Binding the TrmB N-terminal domain-containing protein with a nanobody

This site asks a binder to cover greasy helical side chains while also satisfying nearby acids, bases and exposed loop backbone. It belongs to an archaeal target, the transcription regulator TrmB N-terminal domain-containing protein. Every structure and binding outcome here is computed, and none is measured.

Target sequence: MRKGGAFCETYGKSIRNTVLEYLLENQALDFAVGDMAREVKISRPKAYEIIGELEKKGFVAKSRIIGKTQLYLLNKTNPRAKLLMKSFKECLRLVAEEHLDNHAHSAVQSSRAGLAYAKSI

Starting nanobody: QVQLVESGGGVVQPGRSLRLSCAASGFTSNVYRVGWYRQAPGKQRELVASIYIVNGYKNYADSVKGRFTISRDNSKNTMYLQMNSLKPEDTAVYYCATSVDDDDGARTYWGQGTQVTVSS

Folding the sequences together gives this model.
């Protein structure tokens, strides 16, 4: 299972949260479940299980077929998906602020580069 | 204008090395992740390597782990992909990617791509 970003840092590292973070990171694009499984480093059967459950709940939808491969996308019109997208945005902000606070008393060079990008909001 | 400019691609023999660069400019939103993707003819675009900006965690595709290294130069707003021990299966167009969070949600910006060809 891949190392996670702000969403997994906030809600915990799990297979489900890693898949959710992938969906939230790739909001603008459809995806193949096999490609997602490879990227997040989970088994294909587990990936199809989780995507199937999310489709039943309306969080993802089938988009198009390329060859024999069904693609999926995040259902951005679903109100609970919108709530999840807002939570992702807040996770990015809060985790960035936490890391800035942890480096507040030191002039660490790498933290200054991250600070410049974070302060742009 | 957001711009991502890749450089460093080319034709090399198997076992050789290349270093890709990606210069980023024009970003006004929070960048939370940077990375490299590749697309070979007839295949889907795939992640090669990424860095989460806040925690510095790096992720690599299993096929390149131990051979490729992603890095950033914070002072130059540039990221790199060092590609060692290149194989013919590494042949692809390589795209640099920058993921931002803005008012419209999370999105990823892509460069134009740079060709890497590994052949005898």
């Amino acid at each position: 299972m891949r190392k996670g970003g702000a969403f997994c840092e906030t809600y915990g590292k799990s297979i489900r949260n890693t898949v959710l973070e992938y969906l939230l990171e790739n909001q603008a694009l459809d995806f193949a479940v096999g490609d997602m499984a490879r990227e997040v480093k989970i088994s294909r059967p587990k990936a199809y299980e989780i995507i199937g459950e999310l489709e039943k709940k309306g969080f993802v939808a089938k988009s198009r077929i390329i060859g024999k491969t069904q693609l999926y996308l995040l259902n951005k019109t679903n109100p609970r998906a919108k709530l999840l997208m807002k939570s992702f945005k807040e996770c990015l902000r809060l985790v960035a602020e936490e890391h800035l606070d942890n480096h507040a008393h030191s002039a660490v060079q790498s933290s200054r580069a991250g600070l410049a990008y974070a302060k742009s909001i | 204008q957001v711009q991502l400019v890749e450089s460093g691609g080319g034709v090399v023999q198997p076992g050789r090395s290349l270093r890709l660069s990606c210069a980023a400019s024009g970003f006004t939103s929070n960048v939370y992740r940077v990375g490299w993707y590749r697309q070979a003819p007839g295949k889907q675009r795939e992640l090669v390597a990424s860095i989460y900006i806040v925690n510095g965690y790096k992720n690599y595709a299993d096929s390149v782990k131990g051979r490729f290294t992603i890095s950033r130069d914070n002072s130059k707003n540039t990221m790199y992909l060092q590609m060692n021990s290149l194989k013919p299966e590494d042949t692809a167009v390589y795209y640099c990617a920058t993921s931002v969070d803005d008012d419209d949600g999370a999105r990823t910006y892509w460069g134009q791509g740079t060709q890497v060809t590994v052949s005898s």

Numbering runs sequentially along each chain, with no antibody scheme, and residues belong to the binder unless marked as the target's. Each mutant is built on the current lead, initially the starting nanobody, and compared with it.

1. Does N59→I help or hurt binding? Result: It hurts predicted binding badly. N59, in CDR2, hydrogen-bonds to the backbone of target K3. Isoleucine's side chain cannot make that bond, which may be why the mutant has no reliable bound arrangement. The start remains the current lead.

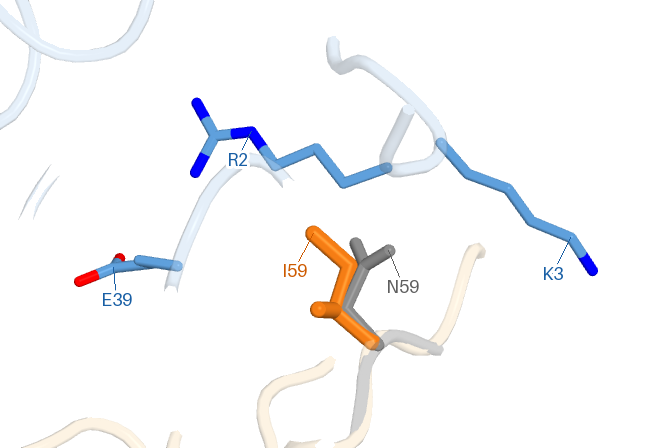
N59→I overlaid on the starting pose, with the old side chain gray, the new one orange, and target R2, K3 and E39 blue. Throughout, dashed lines are the polar contacts of just the one model drawn; a bond that most other predictions lack is treated as absent in the text.

2. Does Y32→T + N59→W reduce binding? Result: Yes, predicted binding falls sharply. Y32, in CDR1, rests against target F88 and L92, and threonine offers much less surface to cover them. Tryptophan replaces the small amide at 59 with a bulky ring. Either swap could be responsible, and the mutant cannot be placed with confidence. Neither is kept.

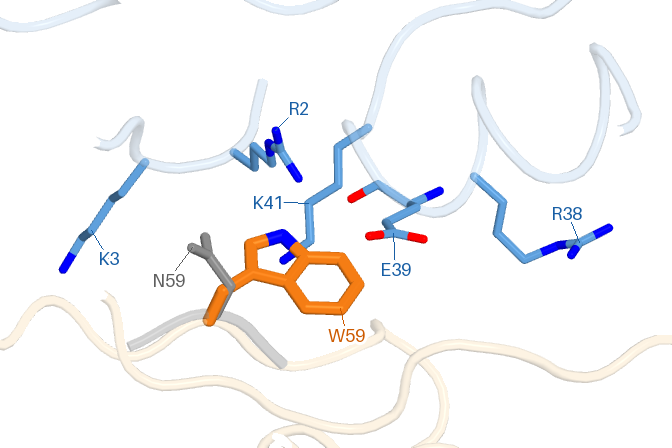
N59→W overlaid on the starting pose, near target R2, K3, R38, E39 and K41.

3. Which way does binding move with Y32→V + A106→N? Result: Steeply downward, in the prediction. Y32 and the CDR3 residue A106 both touch target F88. Removing an aromatic ring and adding a polar amide may spoil this hydrophobic contact, but the new pose is uncertain and the effects cannot be separated. The current lead stands.

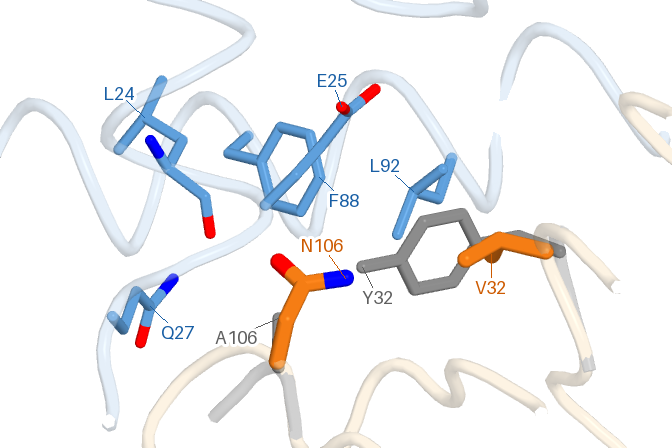
Y32→V + A106→N overlaid on the starting pose, near target E25, Q27, F88 and L92.

4. True or false: would N30→M outperform the current lead? Result: True, it is predicted to bind better. N30, in CDR1, only grazes target S120 and I121, whereas methionine settles against target L92. Its flexible, nonpolar chain plausibly suits that leucine. The pose also shifts, so Y32 meets target E25, Y52 hydrogen-bonds to target R2, and A106 meets target Q27. This mutant becomes the current lead.

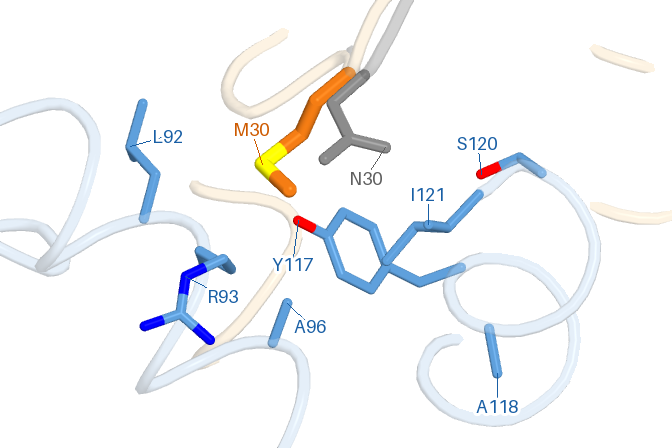
N30→M among target L92, R93, A96, S120 and I121.

5. Should D102→I be avoided? Result: Yes, computed binding drops greatly. D102, in CDR3, hydrogen-bonds through its own backbone to target K89. Isoleucine has the same backbone groups, so that bond alone does not explain why no dependable pose emerges. Losing a negative charge near the lysine may matter. D102 stays.

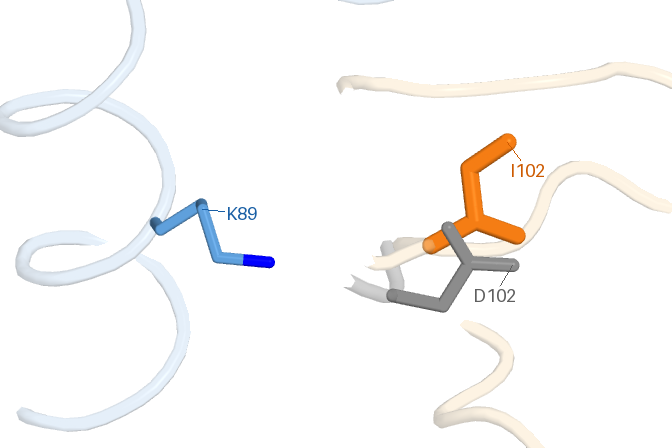
D102→I beside target K89.

6. Does A106→D help or hurt? Result: It hurts, with a large predicted loss. A106 now lies against target E25 and Q27, and its backbone hydrogen-bonds to the latter. Aspartate would bring a negative charge next to the glutamate. Repulsion is a reasonable inference, although the mutant's placement is unresolved. The swap is dropped.

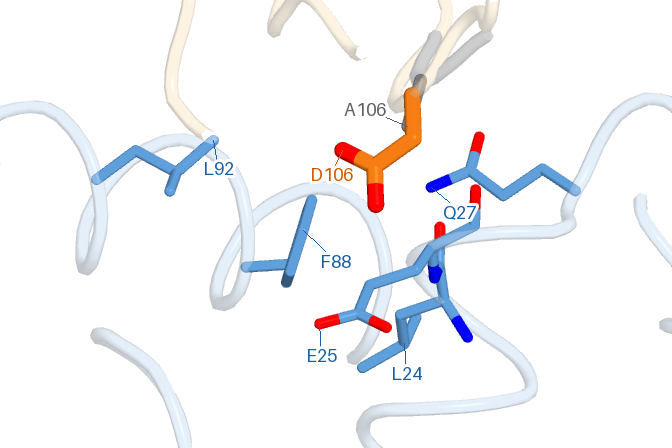
A106→D overlaid on the current lead's pose, near target L24, E25, Q27 and F88.

7. Does D102→Y reduce binding? Result: Yes, modelled binding weakens. The backbone hydrogen bond to target K89 gives way to a glancing contact, the pose shifts, and V54 in CDR2 loses its hold on target H99. Tyrosine and isoleucine are both bulkier than aspartate and uncharged, suggesting that a small acid suits this spot. D102 is retained.

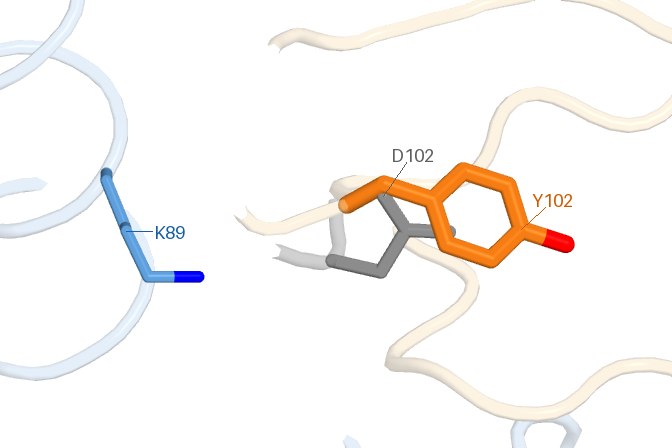
D102→Y beside target K89.

8. Where does binding go with N59→E + D103→Q? Result: Far downward, by prediction. N59 nestles against target K3 and bonds to its backbone, while D103 in CDR3 only brushes target K89. Glutamate lacks asparagine's hydrogen-bond donor, which could matter, but with paired swaps and no trustworthy pose the cause stays open. Neither goes forward.

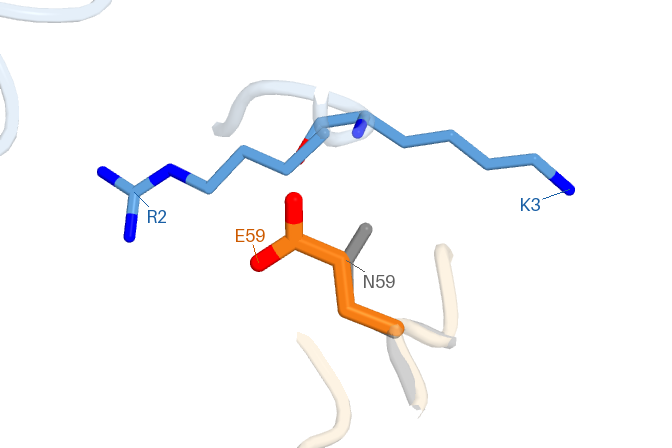
N59→E overlaid on the current lead's pose, near target R2 and K3.

9. True or false: would M30→N + K58→I beat the current lead? Result: False, it is expected to underperform. Position 30 gives up its contact with target L92, and the pose shifts. Position 58, in CDR2, skims target K3 with either side chain. The decline is consistent with undoing mutant 4, though K58→I may contribute. The current lead is unchanged.

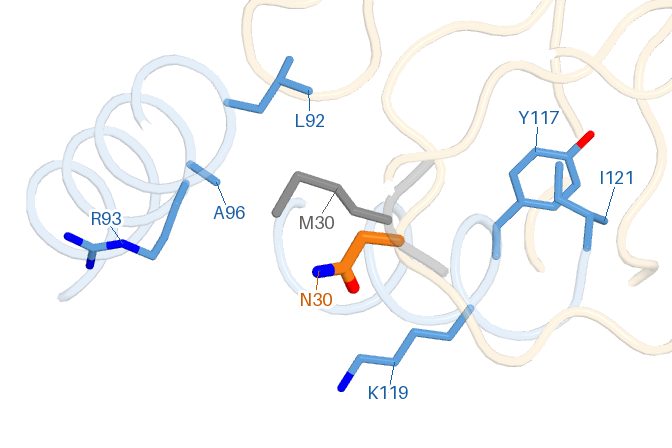
M30→N among target L92, R93, A96, Y117 and I121.

10. Should M30→S be avoided? Result: Yes, predicted binding drops severely. Serine is probably too short and polar to replace methionine against target L92, and no convincing pose is found. Yet asparagine also misses that leucine and still supports a bound pose, so the lost contact does not explain the size of the drop. M30 stays in the current lead.

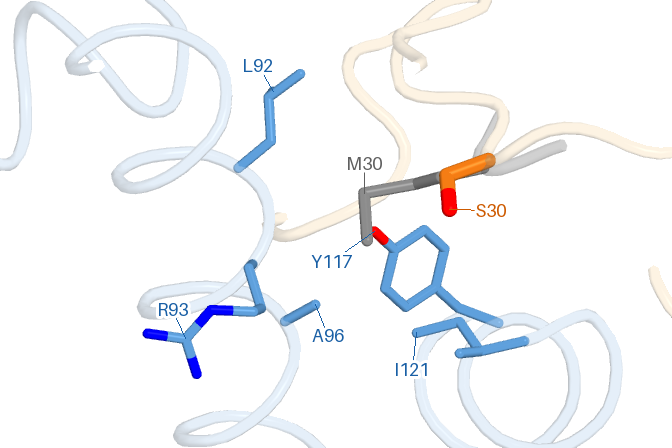
M30→S overlaid on the current lead's pose, near target L92, R93 and A96.

11. Does R33→K help or hurt? Result: It helps predicted binding. R33, in CDR1, forms salt bridges with target E25 and E39 while sitting near the like charge of target R2. Lysine keeps the bridge to target E25, loses the other, and remains near that arginine. The pose shifts, bringing V31 against target I121 and D101 against target F88. The slimmer cation may allow a better overall fit. This mutant becomes the current lead.

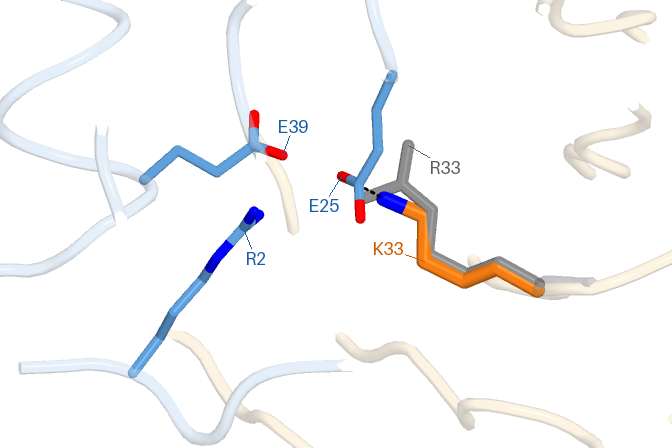
R33→K among target R2, E25 and E39.

12. Does V31→I reduce binding? Result: No, computed binding holds about level. V31, in CDR1, leans on target A118 and I121, while isoleucine makes no lasting contact. These contacts near the end of the target chain therefore seem to contribute little. The current lead keeps V31.

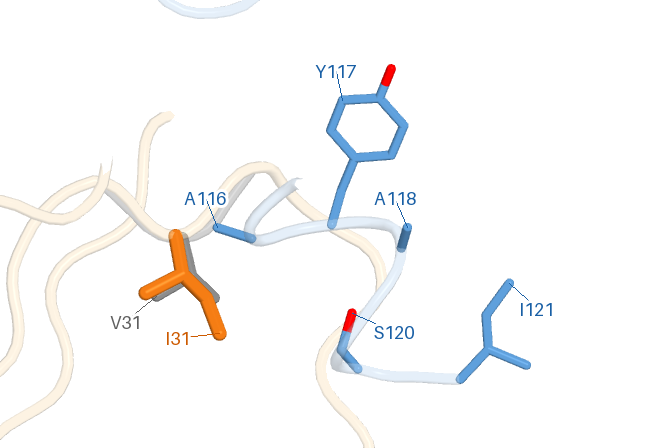
V31→I near target A116, Y117, A118, S120 and I121.

13. In which direction does N55→E move binding? Result: Sharply downward, as modelled. N55, in CDR2, hydrogen-bonds to target E9 and to the backbone of target G4. Glutamate would remove the amide donor and set one acid beside another. That is a likely cause, though the mutant's pose is too uncertain to confirm it. N55 stays.

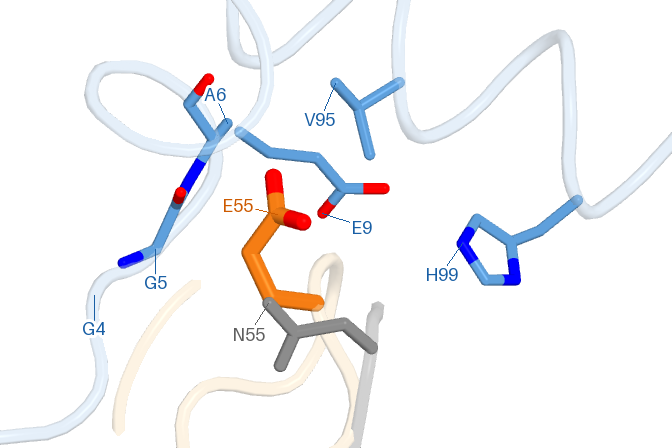
N55→E overlaid on the current lead's pose, near target G4, G5, E9 and H99.

14. True or false: would T28→L outperform the current lead? Result: False, its predicted binding is weaker. T28, in CDR1, lightly brushes target L115 and A118, and leucine merely grazes target S120. Meanwhile M30 loses contact with target L92, and V31 with target I121. The larger side chain may disturb its loop while gaining little itself. The swap is not kept.

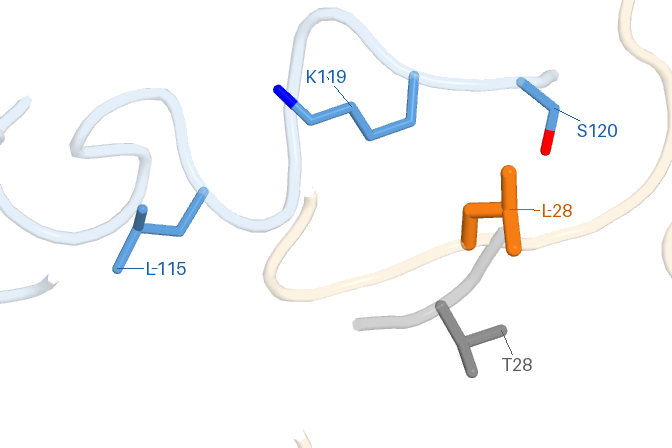
T28→L near target L115, K119 and S120.

15. Should M30→N + A106→S be avoided? Result: No, the pair boosts predicted binding. Serine keeps alanine's contacts with target E25 and Q27, no longer rests on target F88, and adds a hydrogen bond to the backbone of target E25. Packing is also lost between position 30 and target L92, V31 and target I121, and D101 and target K89. The new bond may offset these losses, but serine is never tested alone, so the credit belongs to the pair. Both swaps enter the current lead.

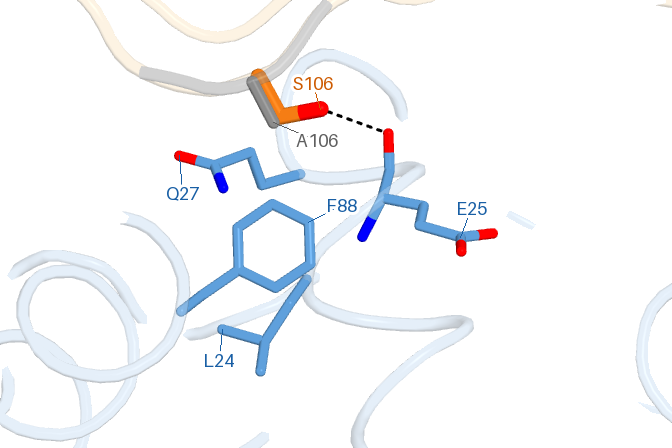
A106→S among target L24, E25, Q27 and F88.

16. Does S29→W + Y52→S help or hurt? Result: It hurts expected binding greatly. S29, in CDR1, has no stable contact, whereas Y52 in CDR2 lies against target G4, G5 and E25 and hydrogen-bonds to target R2 and E25. Serine lacks tyrosine's ring and reach, a plausible cause, but the added tryptophan could also interfere. The mutant has no reliable pose, and neither swap is kept.

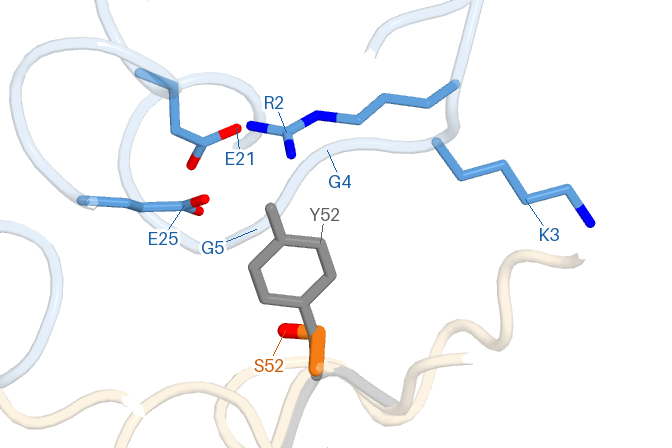
Y52→S overlaid on the current lead's pose, near target R2, G4, G5 and E25.

The best design overall is mutant 15. It differs from the start by R33→K + A106→S, since position 30 returns to asparagine. It is predicted to bind far better than the start, and its interface is modelled with confidence.

Final nanobody: QVQLVESGGGVVQPGRSLRLSCAASGFTSNVYKVGWYRQAPGKQRELVASIYIVNGYKNYADSVKGRFTISRDNSKNTMYLQMNSLKPEDTAVYYCATSVDDDDGSRTYWGQGTQVTVSS

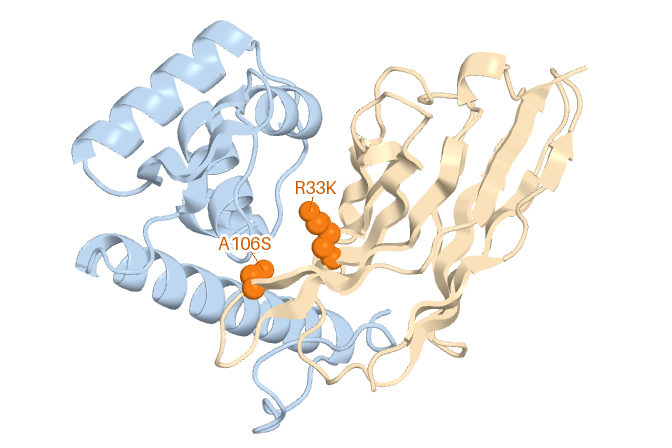
The final complex, with the target pale blue, the binder pale orange, and the side chains changed by R33→K + A106→S as orange spheres.

What does this target want from a binder? Along its N-terminal stretch, the predictions favor neutral hydrogen-bonding side chains in CDR2: N59 at the backbone of target K3, N55 at target G4 and E9, and Y52 linking target R2 and E25. Around target E25, they favor lysine at 33 and a small, uncharged residue at 106, with serine in the best combination.

On the helical face, the favored design sets aromatic Y32 against target F88 and L92, and nonpolar V54 against target V95, A96 and H99. Target K89 takes a salt bridge from D101 and a backbone bond from D102. Methionine at 30 helps in one setting but is dispensable. The framework also joins in, with Y37 and L47 at target E39, Q44 at target R38, and Y60 and D62 at target K41, although no swap tests these.

The predictions disfavor acids at 55 or 106 beside the target's glutamates, bulky uncharged residues at 102, isoleucine at 59, serine at 30 and leucine at 28. Shrinking Y32 or Y52 also looks risky, though that evidence comes only from paired swaps.